The target is a YjjI family glycine radical enzyme from Mycolicibacterium, and the sequence used here may be just one domain of it. The binding site is mostly helical, with one tryptophan from a loop, and the binder is a nanobody (VHH). All structures and binding outcomes here are computational estimates, and none has been measured.

Target sequence: MNTNDVAVLPDGNGGYTIQVVRRPGLAHSGERFAEASVHDCLQRLVVLRDAGVAVPKQQINWFADRSAGQAAVLGW

Starting nanobody: EVQLVESGGGLVQPGGSLRLSCAASGYTDSIVIYGWYRQAPGKGREFVAAIGNGGRTYYADSVKGRFTISRDNSKNTVYLQMNSLRAEDTAVYYCAALSIERGLRHYWGQGTQVTVSS

This is the structural model for those sequences.
């Protein structure tokens, strides 16, 4: 039923703000996360999805695709 | 769980080419990044190339213009086309994957030897 429980906005400094919708019974309801990089955003979105927050697969893919360059630097 | 198996390594002269393959099996639907790393004797593991689920590619400066990473989703296989090989490219090449099935999990293949020698 729910297809998207998050809003993701750039913060102007290379990072992003992730806002979870406010809804009774939703894990992380109404919470806001500030993440400094695309990799941190990927990790946050996956954690939220695993907790039951509806995160569109396309949005996860967008951040994963751009995290590949950071993975190179971090040596994952 | 994911398994990665590399193939295509071998002995080649400087200036030659090789194509490495990495076959992924298991729960591959959640893989979002594939990468190639290499390790020469006595050295640390070095990034070579990566490809994201949306098709973006990234390369180490030392291989740009010579190596190409690609994938075939129908075969769950990632390739590394290596052209204009140099002695400095001699290493064990490892395939790596980042999965999002449950959290972020990293998987590594066992490696394939590439030797570039006159």

Residues are numbered sequentially along each chain, not by an antibody scheme. In the starting model, the nanobody's CDR3 loop lies against target residues from Leu42 to Asp50, while CDR1 and CDR2 meet the stretch from Asn61 to Gly69. Residues from CDR1, CDR3 and the framework gather around target Trp76. Every mutation is in the binder, and each trial is made on the running best, initially the starting design.

## Trial 1

What happens with Y58R, which puts a positive charge in CDR2?

Result: The variant ranks lower. Tyr58 hydrogen-bonds to the backbone of target Asp65 and rests against Ala68 and Gly69. Arg58 keeps only the Gly69 contact, so it probably gives up useful interactions without supplying replacements.

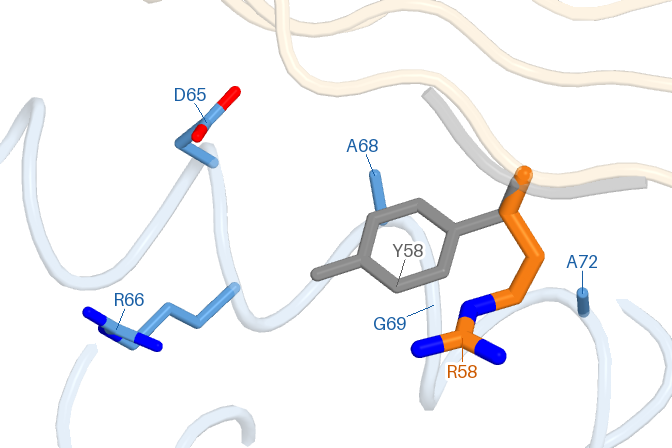
Y58R near target Asp65, Ala68 and Gly69, with the old side chain gray, the new one orange and target residues blue. Only one of the repeated predictions is pictured each time, with dashes for its possible hydrogen bonds; only those that persist from model to model count as bonds in the text.

## Trial 2

How does R56Y+A96I+L104H, spanning CDR2 and CDR3, fare?

Result: The predicted effect is strongly negative. Originally, Arg56 lies against target Asp65, Ala96 against Trp76, and Leu104 against Leu42, Gln43 and Val46. The variant cannot be placed reliably on the target, so its contacts are unknown and no single mutation can be blamed.

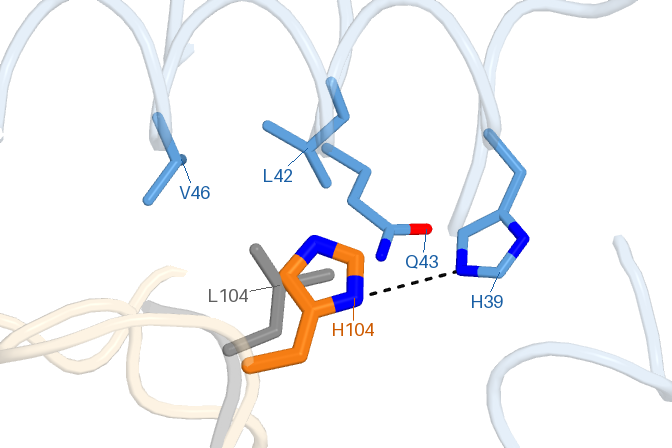
L104H beside target His39, Leu42, Gln43 and Val46.

## Trial 3

What comes of enlarging CDR3 residues with A96F+A97V+I100M?

Result: This combination ranks lower. Phe96 meets target Trp76 as alanine did, while Val97 loses a marginal contact with it. Met100 retains isoleucine's Val46 packing and backbone hydrogen bond to Arg49, and adds packing on target Arg49 and Ile60. These contacts do not explain the decline.

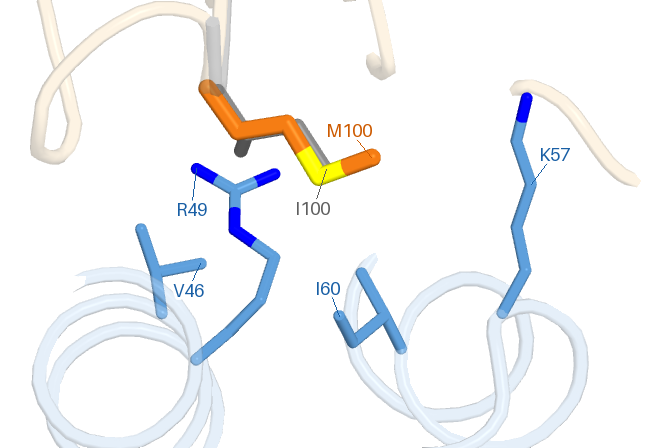
I100M among target Val46, Arg49, Lys57 and Ile60.

## Trial 4

What does an aromatic ring do in CDR2, with G52Y?

Result: Its predicted effect is negative. Gly52 only grazes target Asp65 and Ala68, whereas Tyr52 packs against Ala64 and Asp65 and hydrogen-bonds to the Asn61 backbone. Binder Tyr58 gains a hydrogen bond to Asp65, but binder Gly54 loses its backbone bond there. The ring may be displacing the loop.

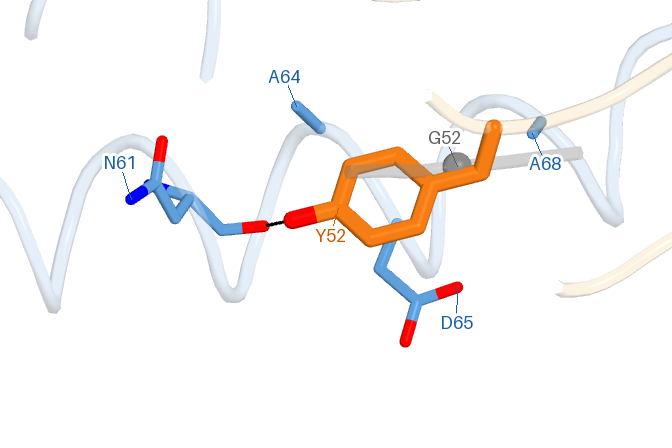
G52Y beside target Asn61, Ala64, Asp65 and Ala68.

## Trial 5

How does E101Y, which removes a negative charge from CDR3, compare?

Result: The predicted effect is about neutral, and the running best stays. Glu101 hardly reaches target Arg49 and Asp50, and Tyr101 makes no lasting contact, suggesting that this side chain contributes little.

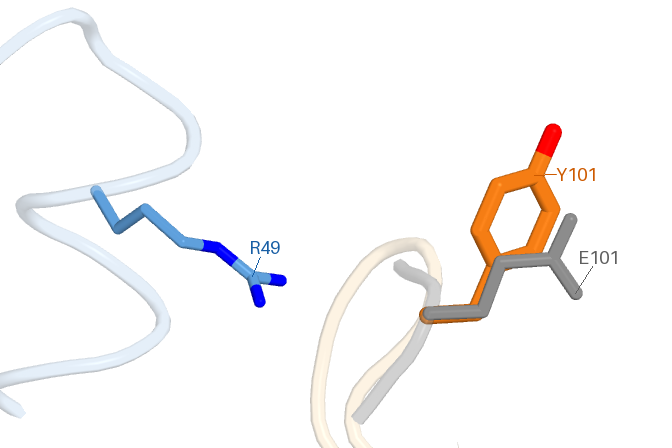
E101Y near target Arg49.

## Trial 6

What follows when G103L adds a hydrophobic side chain to CDR3?

Result: The design ranks lower. Gly103 hydrogen-bonds through its backbone to target Asp50, and Leu103 trades that bond for packing on Val47 and Asp50. Binder Arg102 gains a salt bridge to Asp50, but binder Ile100 loses its backbone bond to Arg49. The loop seems to rearrange at a net cost.

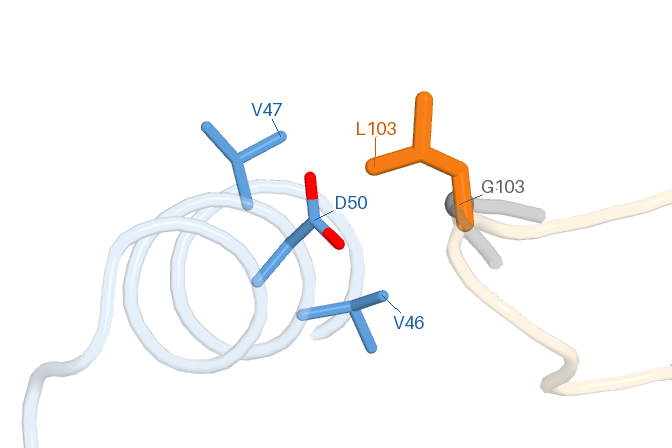
G103L beside target Val46, Val47 and Asp50.

## Trial 7

Where does I33P+A50L+Y58V, in CDR1 and CDR2, rank?

Result: It ranks far lower. Binder Ile33 had packed against target Ala64, Ser67, Ala68 and Trp76, binder Ala50 had brushed Ala68, and Tyr58 had bonded to the Asp65 backbone. No dependable binding arrangement emerges. Proline might distort CDR1, but the mutations cannot be judged separately.

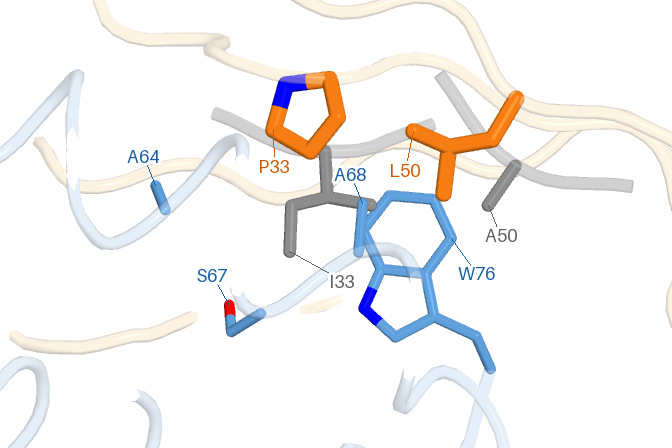
I33P and A50L near target Ala64, Ser67, Ala68 and Trp76.

## Trial 8

What about making CDR2 and CDR3 more polar with G52D+G103S+L104Q?

Result: The predicted effect is large and negative. The mutations affect a glycine near target Asp65, a glycine bonded to target Asp50, and the leucine covering target Leu42 and Val46. Charge repulsion or weaker hydrophobic packing could contribute, but the modelled placement is too uncertain to tell.

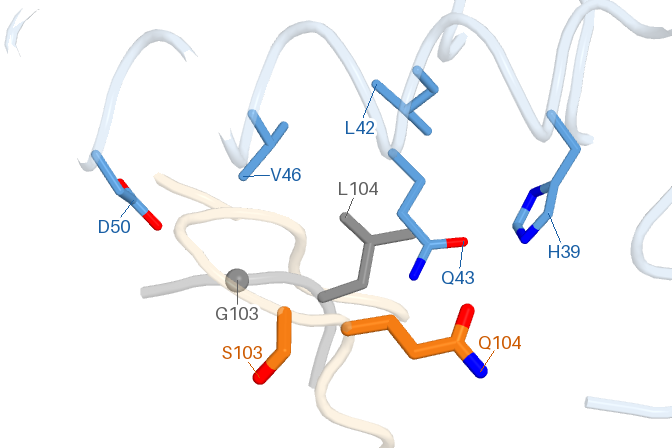
L104Q and G103S near target Leu42, Gln43, Val46 and Asp50, with the variant overlaid on the earlier design's pose.

## Trial 9

How does histidine fare in CDR3, with G103H?

Result: G103H ranks lower. His103 preserves glycine's backbone bond to target Asp50, but distant contacts shift. Binder Ile33 and Tyr37 pick up target Leu74, while Ile33 leaves Trp76 and binder Phe47 leaves Ala72. Taken with leucine's result, this suggests that bulk at 103 disturbs the overall fit.

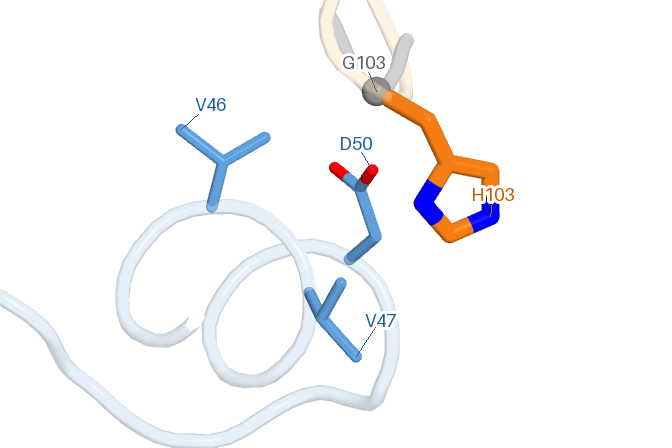
G103H beside target Val46, Val47 and Asp50.

## Trial 10

What is the effect of L104R, a charged replacement in CDR3?

Result: The predicted effect is negative. Like leucine, Arg104 packs against target Gln43 and Val46, and it adds hydrogen bonds to His39 and Gln43, but it loses Leu42. Hydrophobic contact may be worth more here than polar bonds that compete with water.

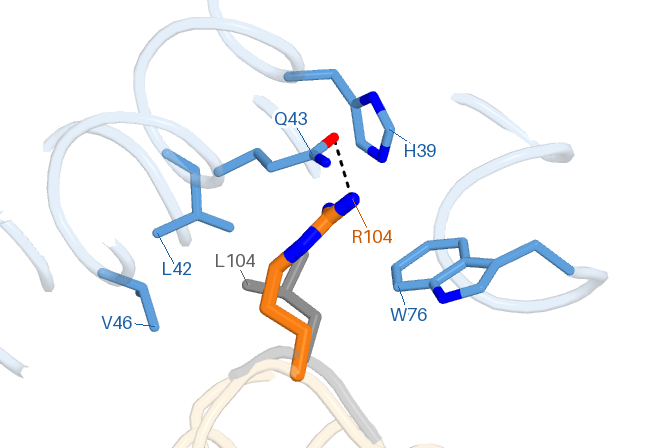
L104R among target His39, Leu42, Gln43 and Val46.

## Trial 11

How does Y58L+L98N+L104V, across CDR2 and CDR3, turn out?

Result: The variant ranks much lower. It removes the tyrosine bonded to the target's Asp65 backbone, the leucine against Trp76 and the leucine against Leu42, Gln43 and Val46. No trustworthy pose is found, leaving each mutation's share of the loss unclear.

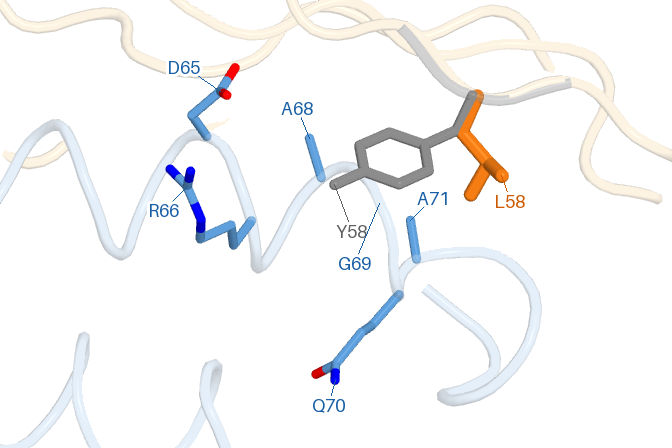
Y58L near target Asp65, Ala68, Gly69 and Ala71.

## Trial 12

What happens with Y58D, which puts a negative charge in CDR2?

Result: Y58D ranks higher and becomes the running best. Asp58 gives up tyrosine's contacts with target Asp65 and Ala68, packs against Gly69 and Gln70, and hydrogen-bonds to the backbone of Ala71 and Ala72. A short carboxylate suits exposed backbone NH groups, offering a replacement that arginine could not. This apparently outweighs binder Tyr37 losing its bond to Ala71 and binder Trp108 leaving Trp76.

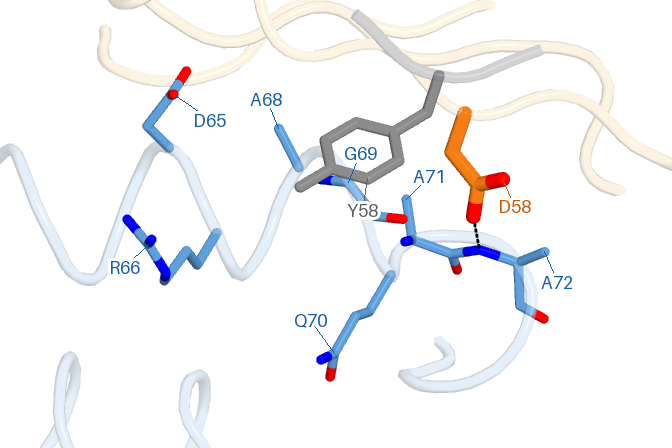
Y58D beside target Asp65, Gly69, Gln70, Ala71 and Ala72.

## Trial 13

What does the CDR2 mutation R56Y do by itself?

Result: Its predicted effect is strongly negative. In the running best, Arg56 makes a salt bridge and a backbone hydrogen bond with target Asp65, despite sitting near the like-charged Arg66. Tyr56 packs on both but bonds only to Arg66. Binder Gly55 also loses its backbone bond to Asp65, though binder Asn53 gains one. Disturbing the polar contacts around Asp65 may explain the drop.

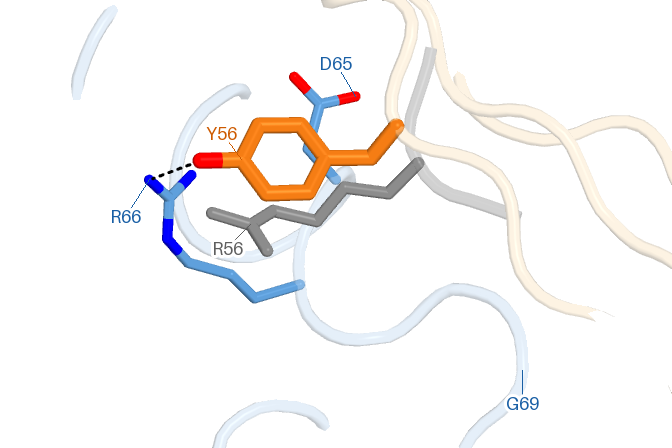
R56Y beside target Asp65, Arg66 and Gly69.

## Trial 14

What changes when D58E lengthens the CDR2 acid by one carbon?

Result: The design ranks lower. Glu58 packs on target Ala68 and Gly69 but lacks aspartate's bonds to the Ala71 and Ala72 backbone. Binder Ile33 and Leu98 also leave target Trp76. Since the charge is unchanged, side-chain length probably makes the difference.

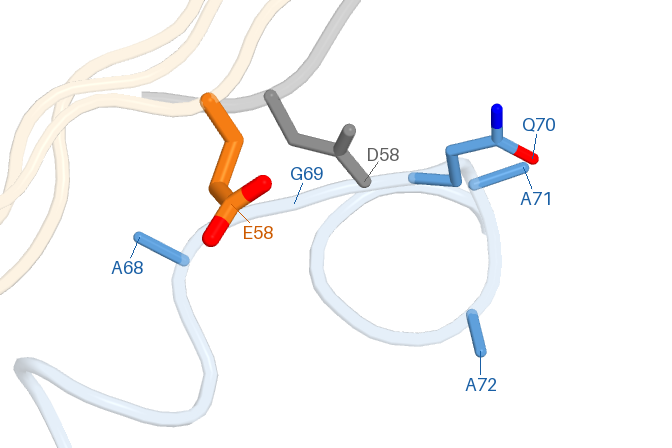
D58E beside target Ala68, Gly69, Ala71 and Ala72.

## Trial 15

How does G35I+R56H+I100T, with a mutation in each CDR, compare?

Result: The predicted effect is positive, and all three mutations join Y58D in the running best. Ile35 packs against target Trp76, which glycine scarcely reached. Binder Phe47 gains that contact too, while Leu98 loses it. His56 gives up arginine's salt bridge but hydrogen-bonds to target Asp65, with no like charge facing Arg66. Thr100 preserves isoleucine's contacts with target Val46 and Arg49. Better hydrophobic cover and less repulsion are plausible reasons, but no mutation can be credited alone.

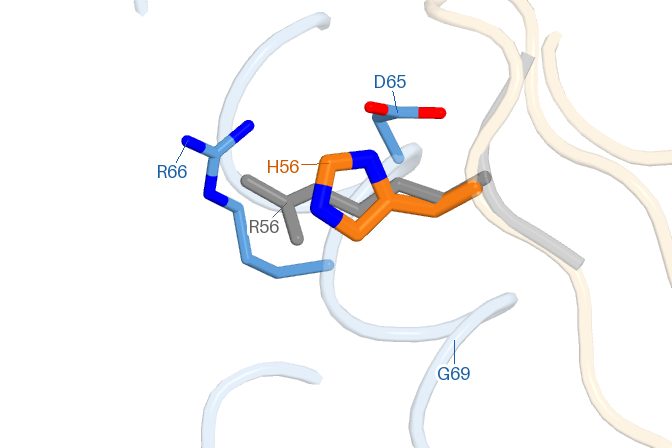
R56H beside target Asp65, Arg66 and Gly69.

## Trial 16

What comes of T100Y, an aromatic substitution in CDR3?

Result: T100Y ranks lower. Tyr100 extends threonine's packing from target Val46 to Arg49 and Ile60, but the backbone hydrogen bond to Arg49 disappears. Fitting the ring may pull the loop out of position.

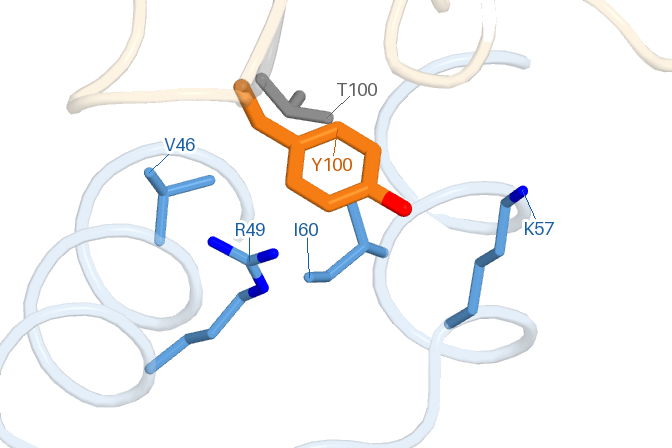
T100Y among target Val46, Arg49, Lys57 and Ile60.

## Trial 17

And how does T100W fare at the same CDR3 position?

Result: It ranks far lower than the running best. Trp100 spreads across target Val46, Arg49, Lys57 and Ile60, again without threonine's backbone bond to Arg49. The extra surface apparently fails to pay for accommodating so large a side chain.

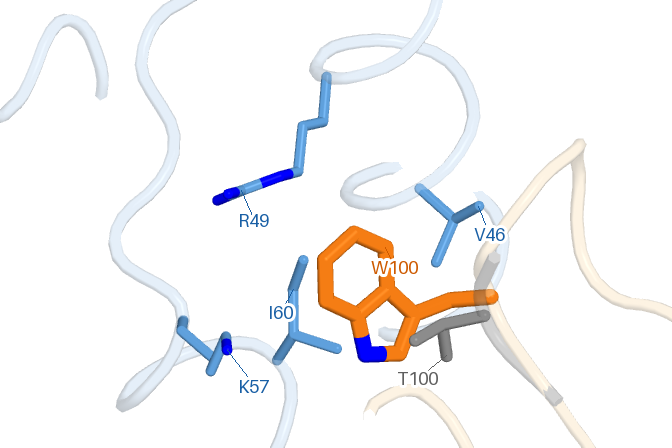
T100W among target Val46, Arg49, Lys57 and Ile60.

## Trial 18

What does a small hydroxyl group do in CDR2, with G52S?

Result: The predicted effect is positive, so G52S enters the running best. Where glycine made only glancing contact, Ser52 packs against target Asp65 and hydrogen-bonds to it. Binder Gly55 and His56 lose their bonds to Asp65, but Gly54 keeps the one that Tyr52 disrupted. Serine seems small enough to engage the acid without crowding the loop.

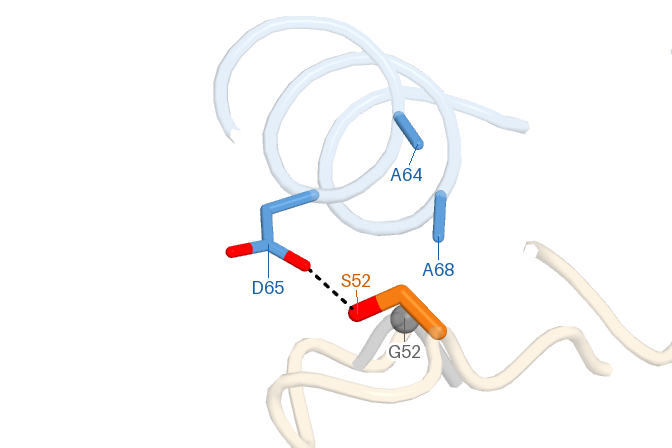
G52S beside target Ala64, Asp65 and Ala68.

## Trial 19

Where does I33V+I51P+Y59H, in CDR1 and CDR2, rank?

Result: The combination ranks much lower and is not kept. Binder Ile33 had packed on target Ala64, Ala68 and Trp76, while Ile51 and Tyr59 only skimmed Ala68 and Ala72, respectively. The variant has no reliable pose. Proline could disrupt the strand entering CDR2, though its effect is not isolated.

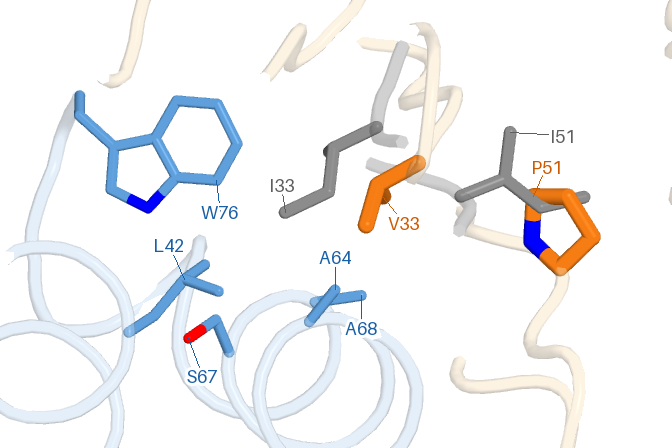
I33V and I51P near target Ala64, Ser67, Ala68 and Trp76.

## The overall best and what the target wants

The best design comes from trial 18 and carries G35I+G52S+R56H+Y58D+I100T. It ranks far higher than the start, and its interface is predicted with confidence.

Final nanobody: EVQLVESGGGLVQPGGSLRLSCAASGYTDSIVIYIWYRQAPGKGREFVAAISNGGHTDYADSVKGRFTISRDNSKNTVYLQMNSLRAEDTAVYYCAALSTERGLRHYWGQGTQVTVSS

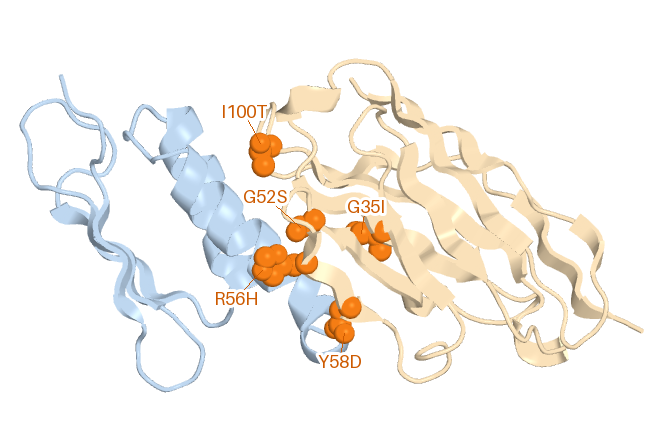
The final complex, with the target pale blue, the binder pale orange and side chains that differ from the start shown as orange spheres.

The predictions favor short polar side chains in CDR2. Aspartate at binder position 58 meets the backbone of target Ala71 and Ala72, while serine at 52 and the Gly54 backbone engage target Asp65. Binder His56 packs alongside, although its individual benefit is untested.

The favored design covers target Ala64, Ala68 and Trp76 with a hydrophobic face built from binder Val32, Ile33, Ile35, Phe47 and Ala50. In CDR3, the predictions favor a compact residue at 100 and glycine at 103, whose backbones bond to target Arg49 and Asp50, and leucine at 104 against target Leu42 and Gln43.

They disfavor aromatic rings at 52 and 100, tyrosine at 56, arginine or glutamate at 58, bulk at 103 and arginine at 104. Larger side chains often touch more of this target yet rank lower, so the modelled preference is for residues that fit closely and preserve the backbone hydrogen bonds.